Designing an antibody against a Shewanella algae Cro/CI family transcriptional regulator

The target is a Cro/CI family transcriptional regulator from Shewanella algae, or possibly one domain of it: MKKATAIQFFGTQTNLARFLTEAGYRVSQPAVSKWPDVIPELWAYRLESLTNGKLAFSKDLASKAA

The starting antibody Fv is: VH: EVQLVQSGAEVKKPGESLKISCKGSGYTFTDLMISWVRQMPGKGLEWMGFIYDPESSINYAPSFQGQVTISADKSISTAYLQWSSLKASDTAMYYCARGHNPGRPNSLSSWGQGTLVTVSS VL: DIQMTQSPSSLSASVGDRVTITCRASQSILKFLAWYQQKPGKAPKLLIYAASKLQSGVPSRFSGSGSGTDFTLTISSLQPEDFATYYCQQNAVLPYTFGQGTKVEIK

A model of the two together, with the target as the first chain:
């Protein structure tokens, strides 16, 4: 999952950070700004779960890694 | 306390252009989201989109994408909503509103007084 | 798009009544839910943000509850000035969407 895709889904880095904070994670907008271009796998799984799959992580890659 | 003052009512003909404004009083603290909301006569509220200058972000609801342009001039603390070619169906009340500070930028805590746009032949 | 369905569409109540308005989202929006009051000829006014947090200057008879998909606005003792239309709005994901509104009339 690319960071740009997640940002576009929420409109801003600020909105993305607020969404994760409401879900119980400590995430600030400056922290999101420092994420790599590909979102760390843990955050990609969290975002997929919290958005009911609307913001999808690659399940084929995660399935093969298991 | 930030106040939002909108430009005055407009009476237009179909095909004309229009740009309406939303000026923030005390705007030096307005690095928050500015949303536009439409209310057609006798109808409910419709979120049109927002502008968020700190991230250079402009986002539209799908039904308004390509139909209007949202912009801002930070130097005069003013947001804009504009049409290149008005339709009779654009007749409505248009509100600007800013997000709640701190931490709730999409909950619209301050609203302009509204700009009535009437489009008739 | 997330559909926001308010119930009821309208209601009549007496001064002093407890009034309950519900709002249902078509998918989870966590607590990204706001309630607005709009009186005729006026701009909307924010009452509740983050599902349950009271906006500054709003009387304590207003309260909000819920998380996920089911949300409630409660007016514990209806006052004459509470005659208005009430809107919920989700602001979890784009595009943000309002409920269709609930008109509260005083008997």
């Amino acid at each position: 999952m690319k960071k740009a895709t997640a940002i576009q889904f929420f409109g801003t880095q600020t909105n993305l950070a607020r969404f994760l904070t409401e879900a119980g994670y400590r995430v600030s907008q400056p922290a999101v700004s420092k994420w790599p271009d590909v979102i760390p796998e843990l955050w990609a799984y969290r975002l997929e779960s919290l958005t009911n799959g609307k913001l999808a992580f690659s399940k084929d890659l995660a399935s093969k890694a298991a | 306390e930030v106040q939002l003052v909108q430009s005055g009512a407009e009476v237009k003909k179909p095909g004309e252009s229009l740009k309406i404004s939303c000026k923030g009083s005390g705007y030096t603290f307005t690095d928050l989201m500015i949303s536009w909301v439409r209310q057609m006569p006798g109808k409910g509220l419709e979120w049109m989109g927002f502008i968020y200058d700190p991230e250079s972000s402009i986002n539209y609801a799908p039904s308004f994408q390509g139909q209007v342009t949202i912009s801002a001039d930070k130097s005069i603390s003013t947001a804009y909503l504009q049409w290149s070619s008005l339709k009779a169906s654009d007749t409505a009340m248009y509100y600007c509103a800013r997000g709640h500070n701190p931490g709730r930028p999409n909950s619209l805590s301050s609203w302009g007084q509204g700009t009535l746009v009437t489009v008739s032949s | 798009d997330i559909q926001m369905t308010q119930s009821p569409s309208s209601l009549s109540a007496s001064v002093g009544d407890r009034v309950t308005i519900t709002c249902r989202a078509s998918q989870s929006i966590l607590k990204f839910l706001a309630w607005y009051q709009q009186k005729p000829g006026k701009a909307p006014k924010l009452l509740i943000y983050a599902a349950s947090k009271l906006q500054s200057g709003v009387p304590s008879r207003f309260s909000g509850s819920g998380s996920g998909t089911d949300f409630t606005l409660t007016i514990s003792s209806l006052q004459p000035e509470d005659f208005a239309t009430y809107y919920c709005q989700q602001n979890a994901v784009l595009p943000y969407t309002f409920g269709q509104g609930t008109k509260v009339e005083i008997k």

All structures and outcomes here come from computer prediction, and none has been tested in the laboratory.

The first variant makes the swaps H:F50R and L:L94D. (H: and L: mark the antibody's heavy and light chains, each numbered sequentially; target residues have no prefix.) H:Phe50 rests against Gly11 and Thr12, and L:Leu94 against Phe10. Computed binding goes down, so the starting design remains the parent, the best so far. The model cannot place this variant confidently, perhaps because both swaps put charges where nonpolar side chains met the target.

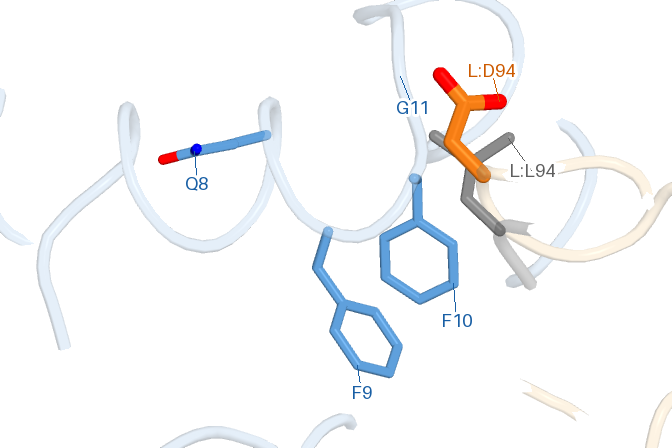
L:L94D beside Phe9, Phe10 and Gly11, with the old side chain gray, the new one orange and target residues blue. Throughout, dashed lines are the polar contacts of just the one model drawn; only those that persist from model to model count as bonds in the text.

Next come H:E55S and L:L30Y. H:Glu55 hydrogen-bonds to the backbone of Gln13 and Thr14 and to the Thr14 side chain, while L:Leu30 lies against Phe19, Glu22 and Ala23. Computed binding goes down sharply, and no reliable complex emerges. Glutamate suits the exposed backbone amides at the start of a helix, which serine may be too short to reach.

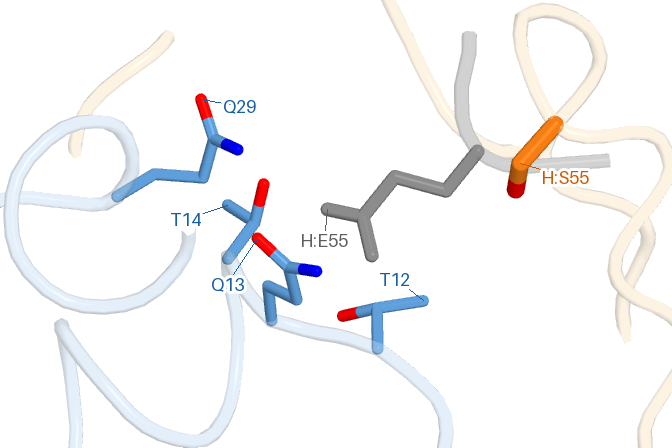
H:E55S near Thr12, Gln13 and Thr14, overlaid on the parent's pose.

L:L30I and L:L94Y replace the leucine on the Phe19 helix and the leucine beside Phe10. The pair sends computed binding far down and leaves the docking uncertain. Isoleucine branches closer to the backbone and tyrosine is bulkier, so shape may matter at either site.

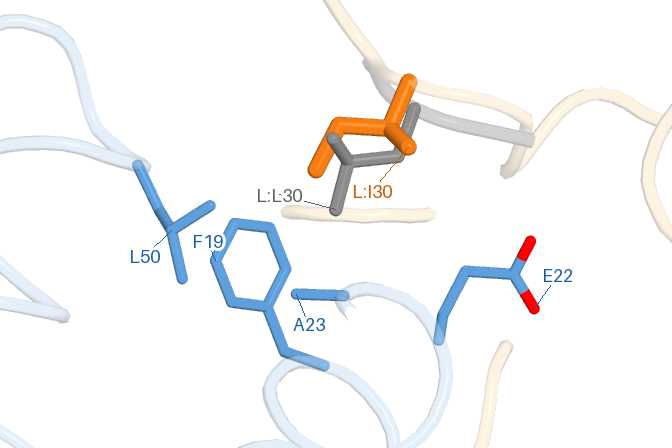
L:L30I near Phe19, Glu22 and Ala23, overlaid on the parent's pose.

Another variant combines H:P102K with L:Y96W. H:Pro102, in the third heavy-chain binding loop, has no steady target contact, and L:Tyr96 hydrogen-bonds to Asn15. Computed binding goes up, making this the parent. The lysine makes no steady contact either, and the tryptophan only grazes Asn15. However, L:Leu94 gains a backbone-to-backbone hydrogen bond with Phe9 and contact with Gly11. Meanwhile, H:Gly103 loses its backbone bond to Arg18, and H:Arg104 no longer sits near that like charge. The benefit may be indirect, and neither swap can be credited alone.

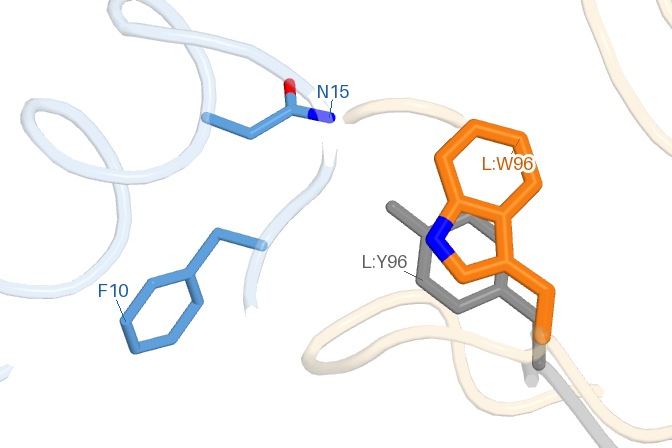
L:Y96W beside Phe10 and Asn15.

H:Y52N, H:R104Y and L:F32D are then made together. H:Tyr52 touches Thr12, H:Arg104 now lacks a steady partner, and L:Phe32 covers Arg18, Phe19 and Glu22. Computed binding goes down steeply, with no dependable placement. A likely cost is the loss of two aromatic contacts, compounded by putting a negative aspartate near Glu22.

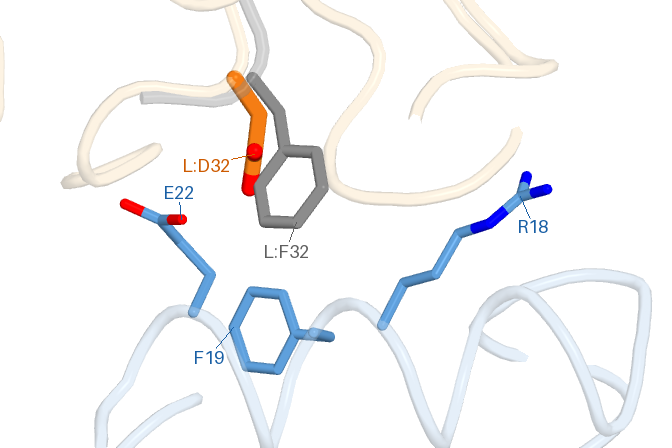
L:F32D near Arg18, Phe19 and Glu22, overlaid on the parent's pose.

The next swaps are H:N106Y, L:L30I and L:L94R. H:Asn106 hydrogen-bonds to Asn15 and Arg18, L:Leu30 meets the Phe19 helix, and L:Leu94 runs along Phe9 to Gly11. Here computed binding goes far down. The contacts are unresolved, though tyrosine may be too large for the asparagine's polar site, and arginine may suit Phe10 poorly.

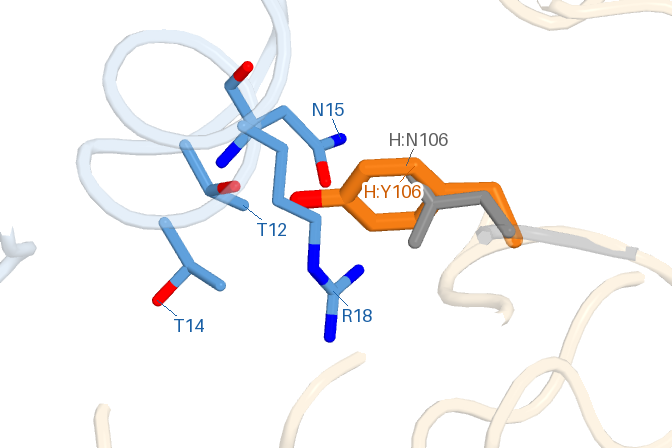
H:N106Y near Asn15 and Arg18, overlaid on the parent's pose.

H:Y52D, H:E55Q and H:N106W alter, respectively, the ring against Thr12, the glutamate bonded to Gln13 and Thr14, and the asparagine bonded to Asn15 and Arg18. Computed binding goes down heavily, and the model finds no convincing arrangement. Glutamine keeps glutamate's length but lacks its charge, which could weaken the hold on the helix end, while tryptophan could crowd Asn15.

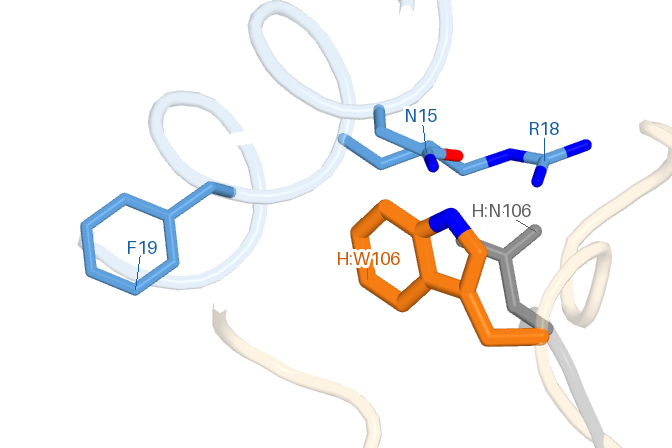
H:N106W near Asn15, Arg18 and Phe19, overlaid on the parent's pose.

Another heavy-chain variant carries H:F50P, H:N59V and H:N106S. H:Phe50 lies over Gly11 and Thr12, H:Asn59 bonds to the Gly11 backbone, and H:Asn106 bridges Asn15 and Arg18. Computed binding ends up far down, without a trustworthy pose. Valine's side chain cannot hydrogen-bond and proline may distort its strand, so the hold on the Gly11 loop probably suffers.

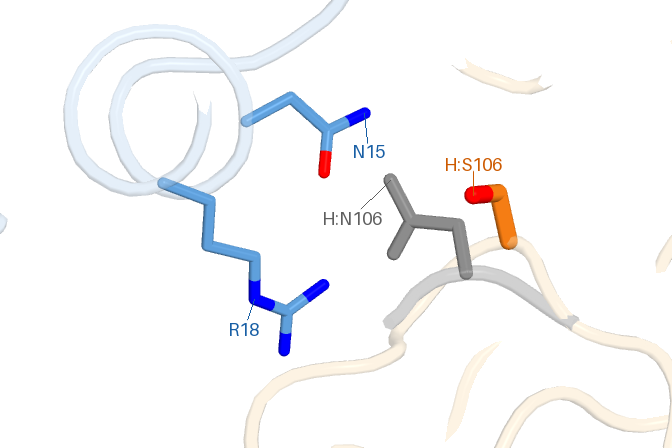
H:N106S near Asn15 and Arg18, overlaid on the parent's pose.

H:P105V and H:N106T change a proline with no steady contact in this parent and the neighboring asparagine that bonds to Asn15 and Arg18. Computed binding goes down. The valine brushes Arg18, while the threonine leans on and bonds to Arg18 but misses Asn15. H:Gly103 regains its bond to Arg18, and L:Gln27 loses one to Lys54. Extra contact with Arg18 apparently does not make up for the losses.

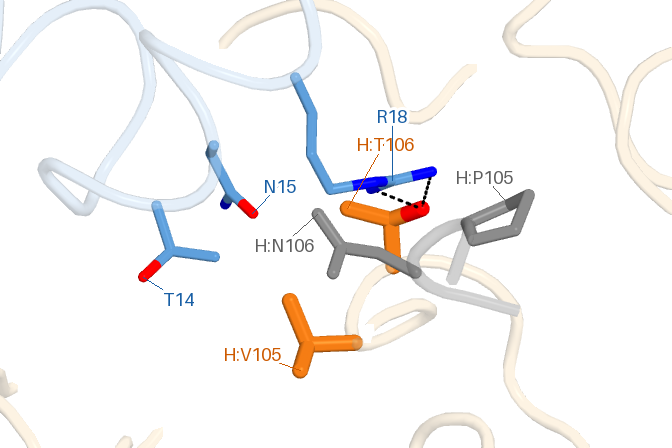
H:N106T and H:P105V beside Thr14, Asn15 and Arg18.

H:P105V is next paired with L:W96Y, replacing the same unengaged proline and the tryptophan that grazes Asn15. This too takes computed binding down, although L:Tyr96 recovers its bond to Asn15, the valine skims Arg18 and L:Gln27 settles against Lys54. These contacts do not explain the decline. H:P105V, shared with the previous variant, is a suspect but is never tested alone.

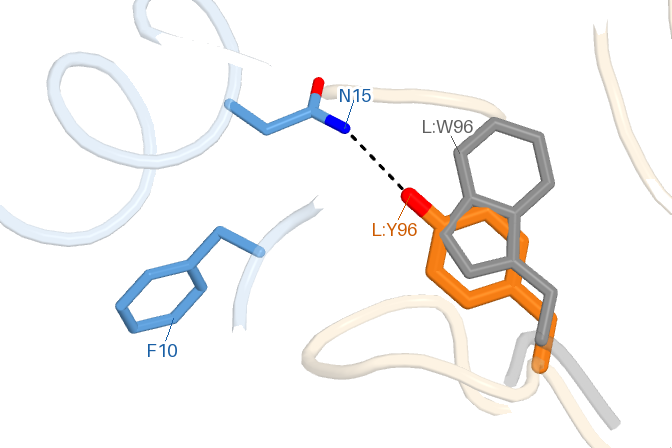
L:W96Y beside Phe10 and Asn15.

The following variant contains H:H100L, H:N106T and L:A92V. H:His100 lightly touches Arg18, H:Asn106 bonds to Asn15 and Arg18, and L:Ala92 sits against Phe19. Computed binding goes down a long way, and the antibody's position becomes unclear. Valine may not fit where alanine meets Phe19, and threonine may again miss Asn15.

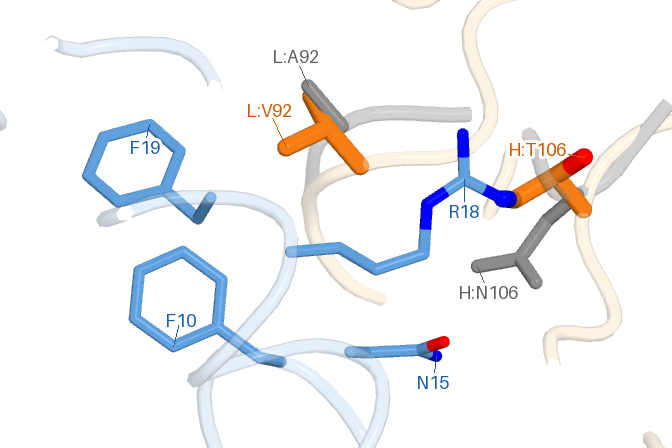
L:A92V and H:N106T among Phe10, Asn15, Arg18 and Phe19.

H:G103S and L:L94V come next. The glycine only just reaches Arg18, while the leucine touches Phe10 and Gly11 and shares a backbone hydrogen bond with Phe9. Computed binding goes up, and both swaps pass into the parent. H:Ser103 bonds to Arg18 through its backbone, and L:Val94 keeps the Phe9 bond while giving up the leucine's packing. Serine may steady a flexible loop, or the smaller valine may fit more easily; the pair does not separate these effects.

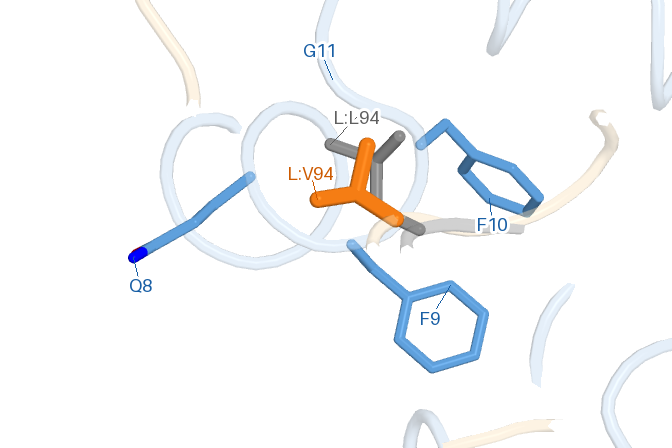
L:L94V beside Phe9, Phe10 and Gly11.

On this parent, H:Y52V, L:L30F and L:K31R replace the tyrosine on Thr12, the leucine on Phe19, Glu22 and Ala23, and a lysine lying against Glu22. Computed binding goes down sharply, with no clear binding mode. Phenylalanine may overfill the leucine's site, and valine may fall short of Thr12.

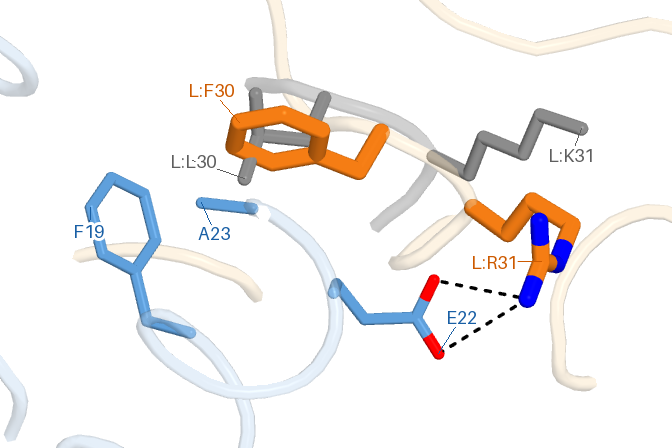
L:L30F and L:K31R beside Phe19, Glu22 and Ala23.

A light-chain variant combines L:L30F, L:F32V and L:V94M. L:Leu30 and L:Phe32 share the surface around Phe19 and Glu22, and L:Val94 holds the Phe9 backbone. Again computed binding is far down and the pose is in doubt. Moving the aromatic ring from position 32 to 30 keeps the patch hydrophobic but plausibly spoils its fit to the helix.

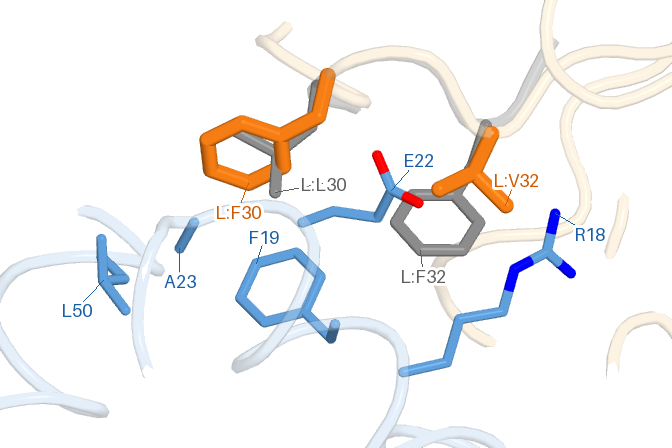
L:L30F and L:F32V beside Arg18, Phe19, Glu22 and Ala23.

H:S103T, L:F32V and L:V94F change the serine bonded to Arg18, the ring across Arg18, Phe19 and Glu22, and the valine bonded to Phe9. Together they drive computed binding far down, leaving no contacts that can be trusted. Every variant lacking L:Phe32 fares badly, which suggests that the ring matters, although added bulk at L:94 could also contribute.

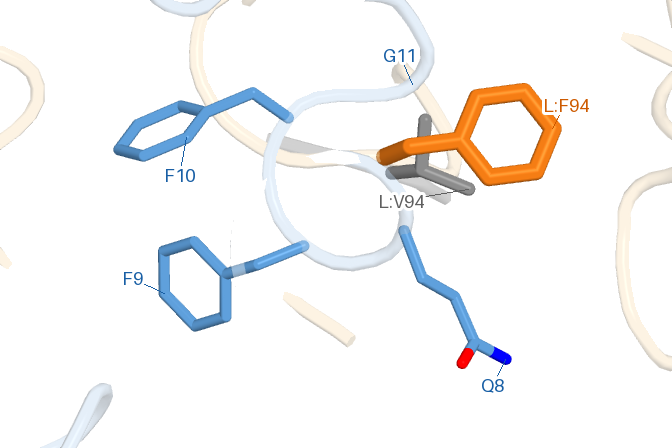
L:V94F beside Phe9, Phe10 and Gly11.

The next combination is H:R104Y, L:K31N and L:W96Y. In this parent H:Arg104 lies near the similarly charged Arg18, L:Lys31 rests on Glu22, and L:Trp96 grazes Asn15. Computed binding goes up, and this variant becomes the parent. H:Tyr104 brushes Arg18, L:Asn31 both touches and hydrogen-bonds to Glu22, and L:Tyr96 now bonds to the Phe10 backbone. The backbones of L:Asn91 and L:Ala92 gain bonds to Asn15, while H:Asn59 loses its packing against Gly11. Less repulsion and more hydrogen bonding are plausible causes. H:R104Y and L:W96Y each appeared earlier in a poorer variant, a reminder that a combination's result does not settle the value of each swap.

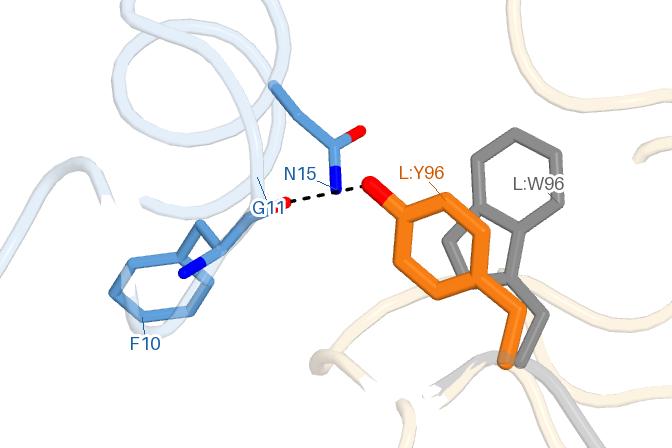
L:W96Y beside Phe10, Gly11 and Asn15.

L:L30S, L:V94L and L:Y96P then replace the leucine on the Phe19 helix and the residues bonded to the backbones of Phe9 and Phe10. Computed binding goes down greatly, and the model cannot settle on a complex. Earlier parents carried leucine at L:94, so the likelier causes are lost hydrophobic contact at L:30 and a proline unable to supply tyrosine's hydrogen bond.

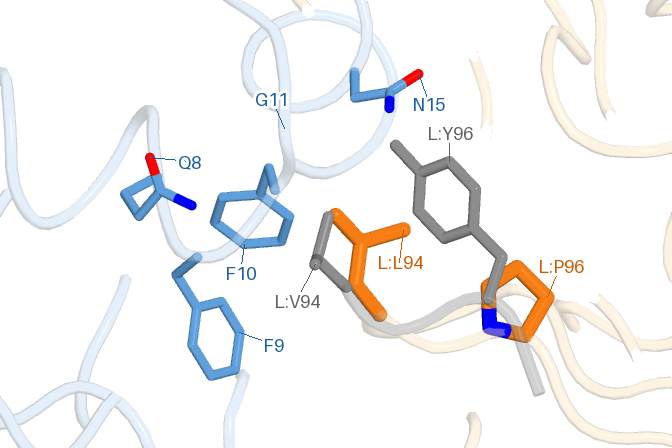
L:V94L and L:Y96P beside Phe9, Phe10, Gly11 and Asn15.

H:S103V and H:N106Q replace the serine whose backbone bonds to Arg18 and the asparagine that now bonds only to Asn15. Computed binding holds about level, and the parent is kept. Glutamine preserves the Asn15 bond and adds packing there, whereas valine merely skims Arg18. H:Tyr104 and L:Asn31 engage Arg18, and H:Pro105 shifts from it to Thr14. Keeping an amide may be why this change at H:106 is tolerated.

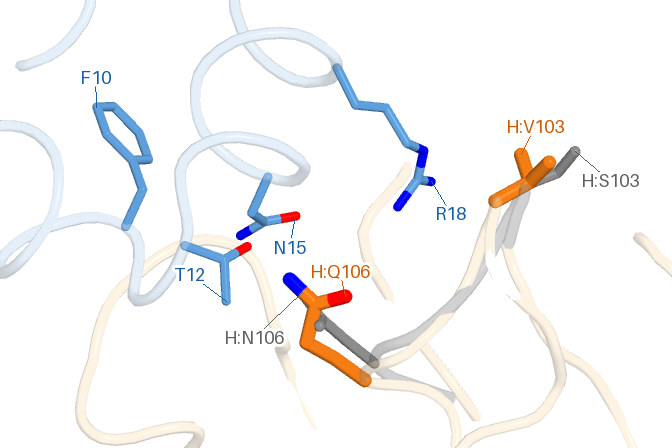
H:N106Q and H:S103V beside Asn15 and Arg18.

The best design overall carries H:P102K, H:G103S, H:R104Y, L:K31N and L:L94V, with L:96 back at its original tyrosine. Its computed binding is far above that of the start, and its interface is predicted with moderate confidence.

Its sequence is: VH: EVQLVQSGAEVKKPGESLKISCKGSGYTFTDLMISWVRQMPGKGLEWMGFIYDPESSINYAPSFQGQVTISADKSISTAYLQWSSLKASDTAMYYCARGHNKSYPNSLSSWGQGTLVTVSS VL: DIQMTQSPSSLSASVGDRVTITCRASQSILNFLAWYQQKPGKAPKLLIYAASKLQSGVPSRFSGSGSGTDFTLTISSLQPEDFATYYCQQNAVVPYTFGQGTKVEIK

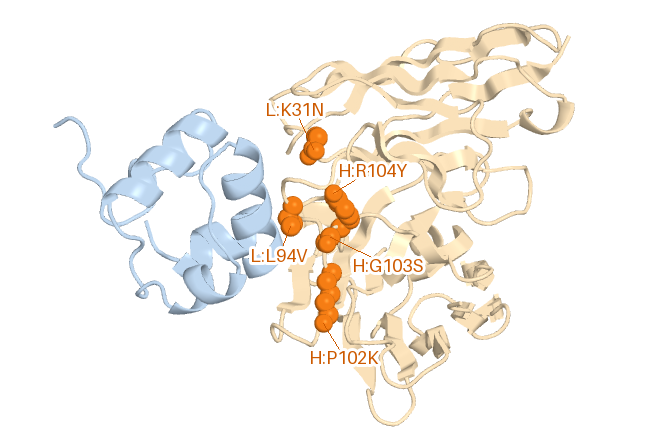
The final complex, with the target pale blue, the antibody pale orange and side chains that differ from the start shown as orange spheres.

Against this target, the predictions favor a binder that holds both the stretch from Phe9 to Thr14 and the helix face from Asn15 to Ala23. The first offers backbone hydrogen bonds, taken up by H:Glu55, H:Ser57, H:Asn59, L:Tyr96 and the backbone of a modest aliphatic residue at L:94. The rings of H:Phe50 and H:Tyr52 cover Thr12, and L:Val93 meets Phe9 and Phe10. On the helix, the favored set is leucine at L:30, phenylalanine at L:32 and a small alanine at L:92 around Phe19, with an amide at H:106 for Asn15. The best design also offers asparagine at L:31 to Glu22, and a backbone bond from H:Ser103 and an uncharged H:104 to Arg18.

The predictions disfavor charged or bulky residues at L:94, reshaping the hydrophobic pair at L:30 and L:32, and giving up the heavy-chain rings, the glutamate at H:55 or the amide at H:106. Because every variant combines swaps, these preferences are inferences from recurring patterns.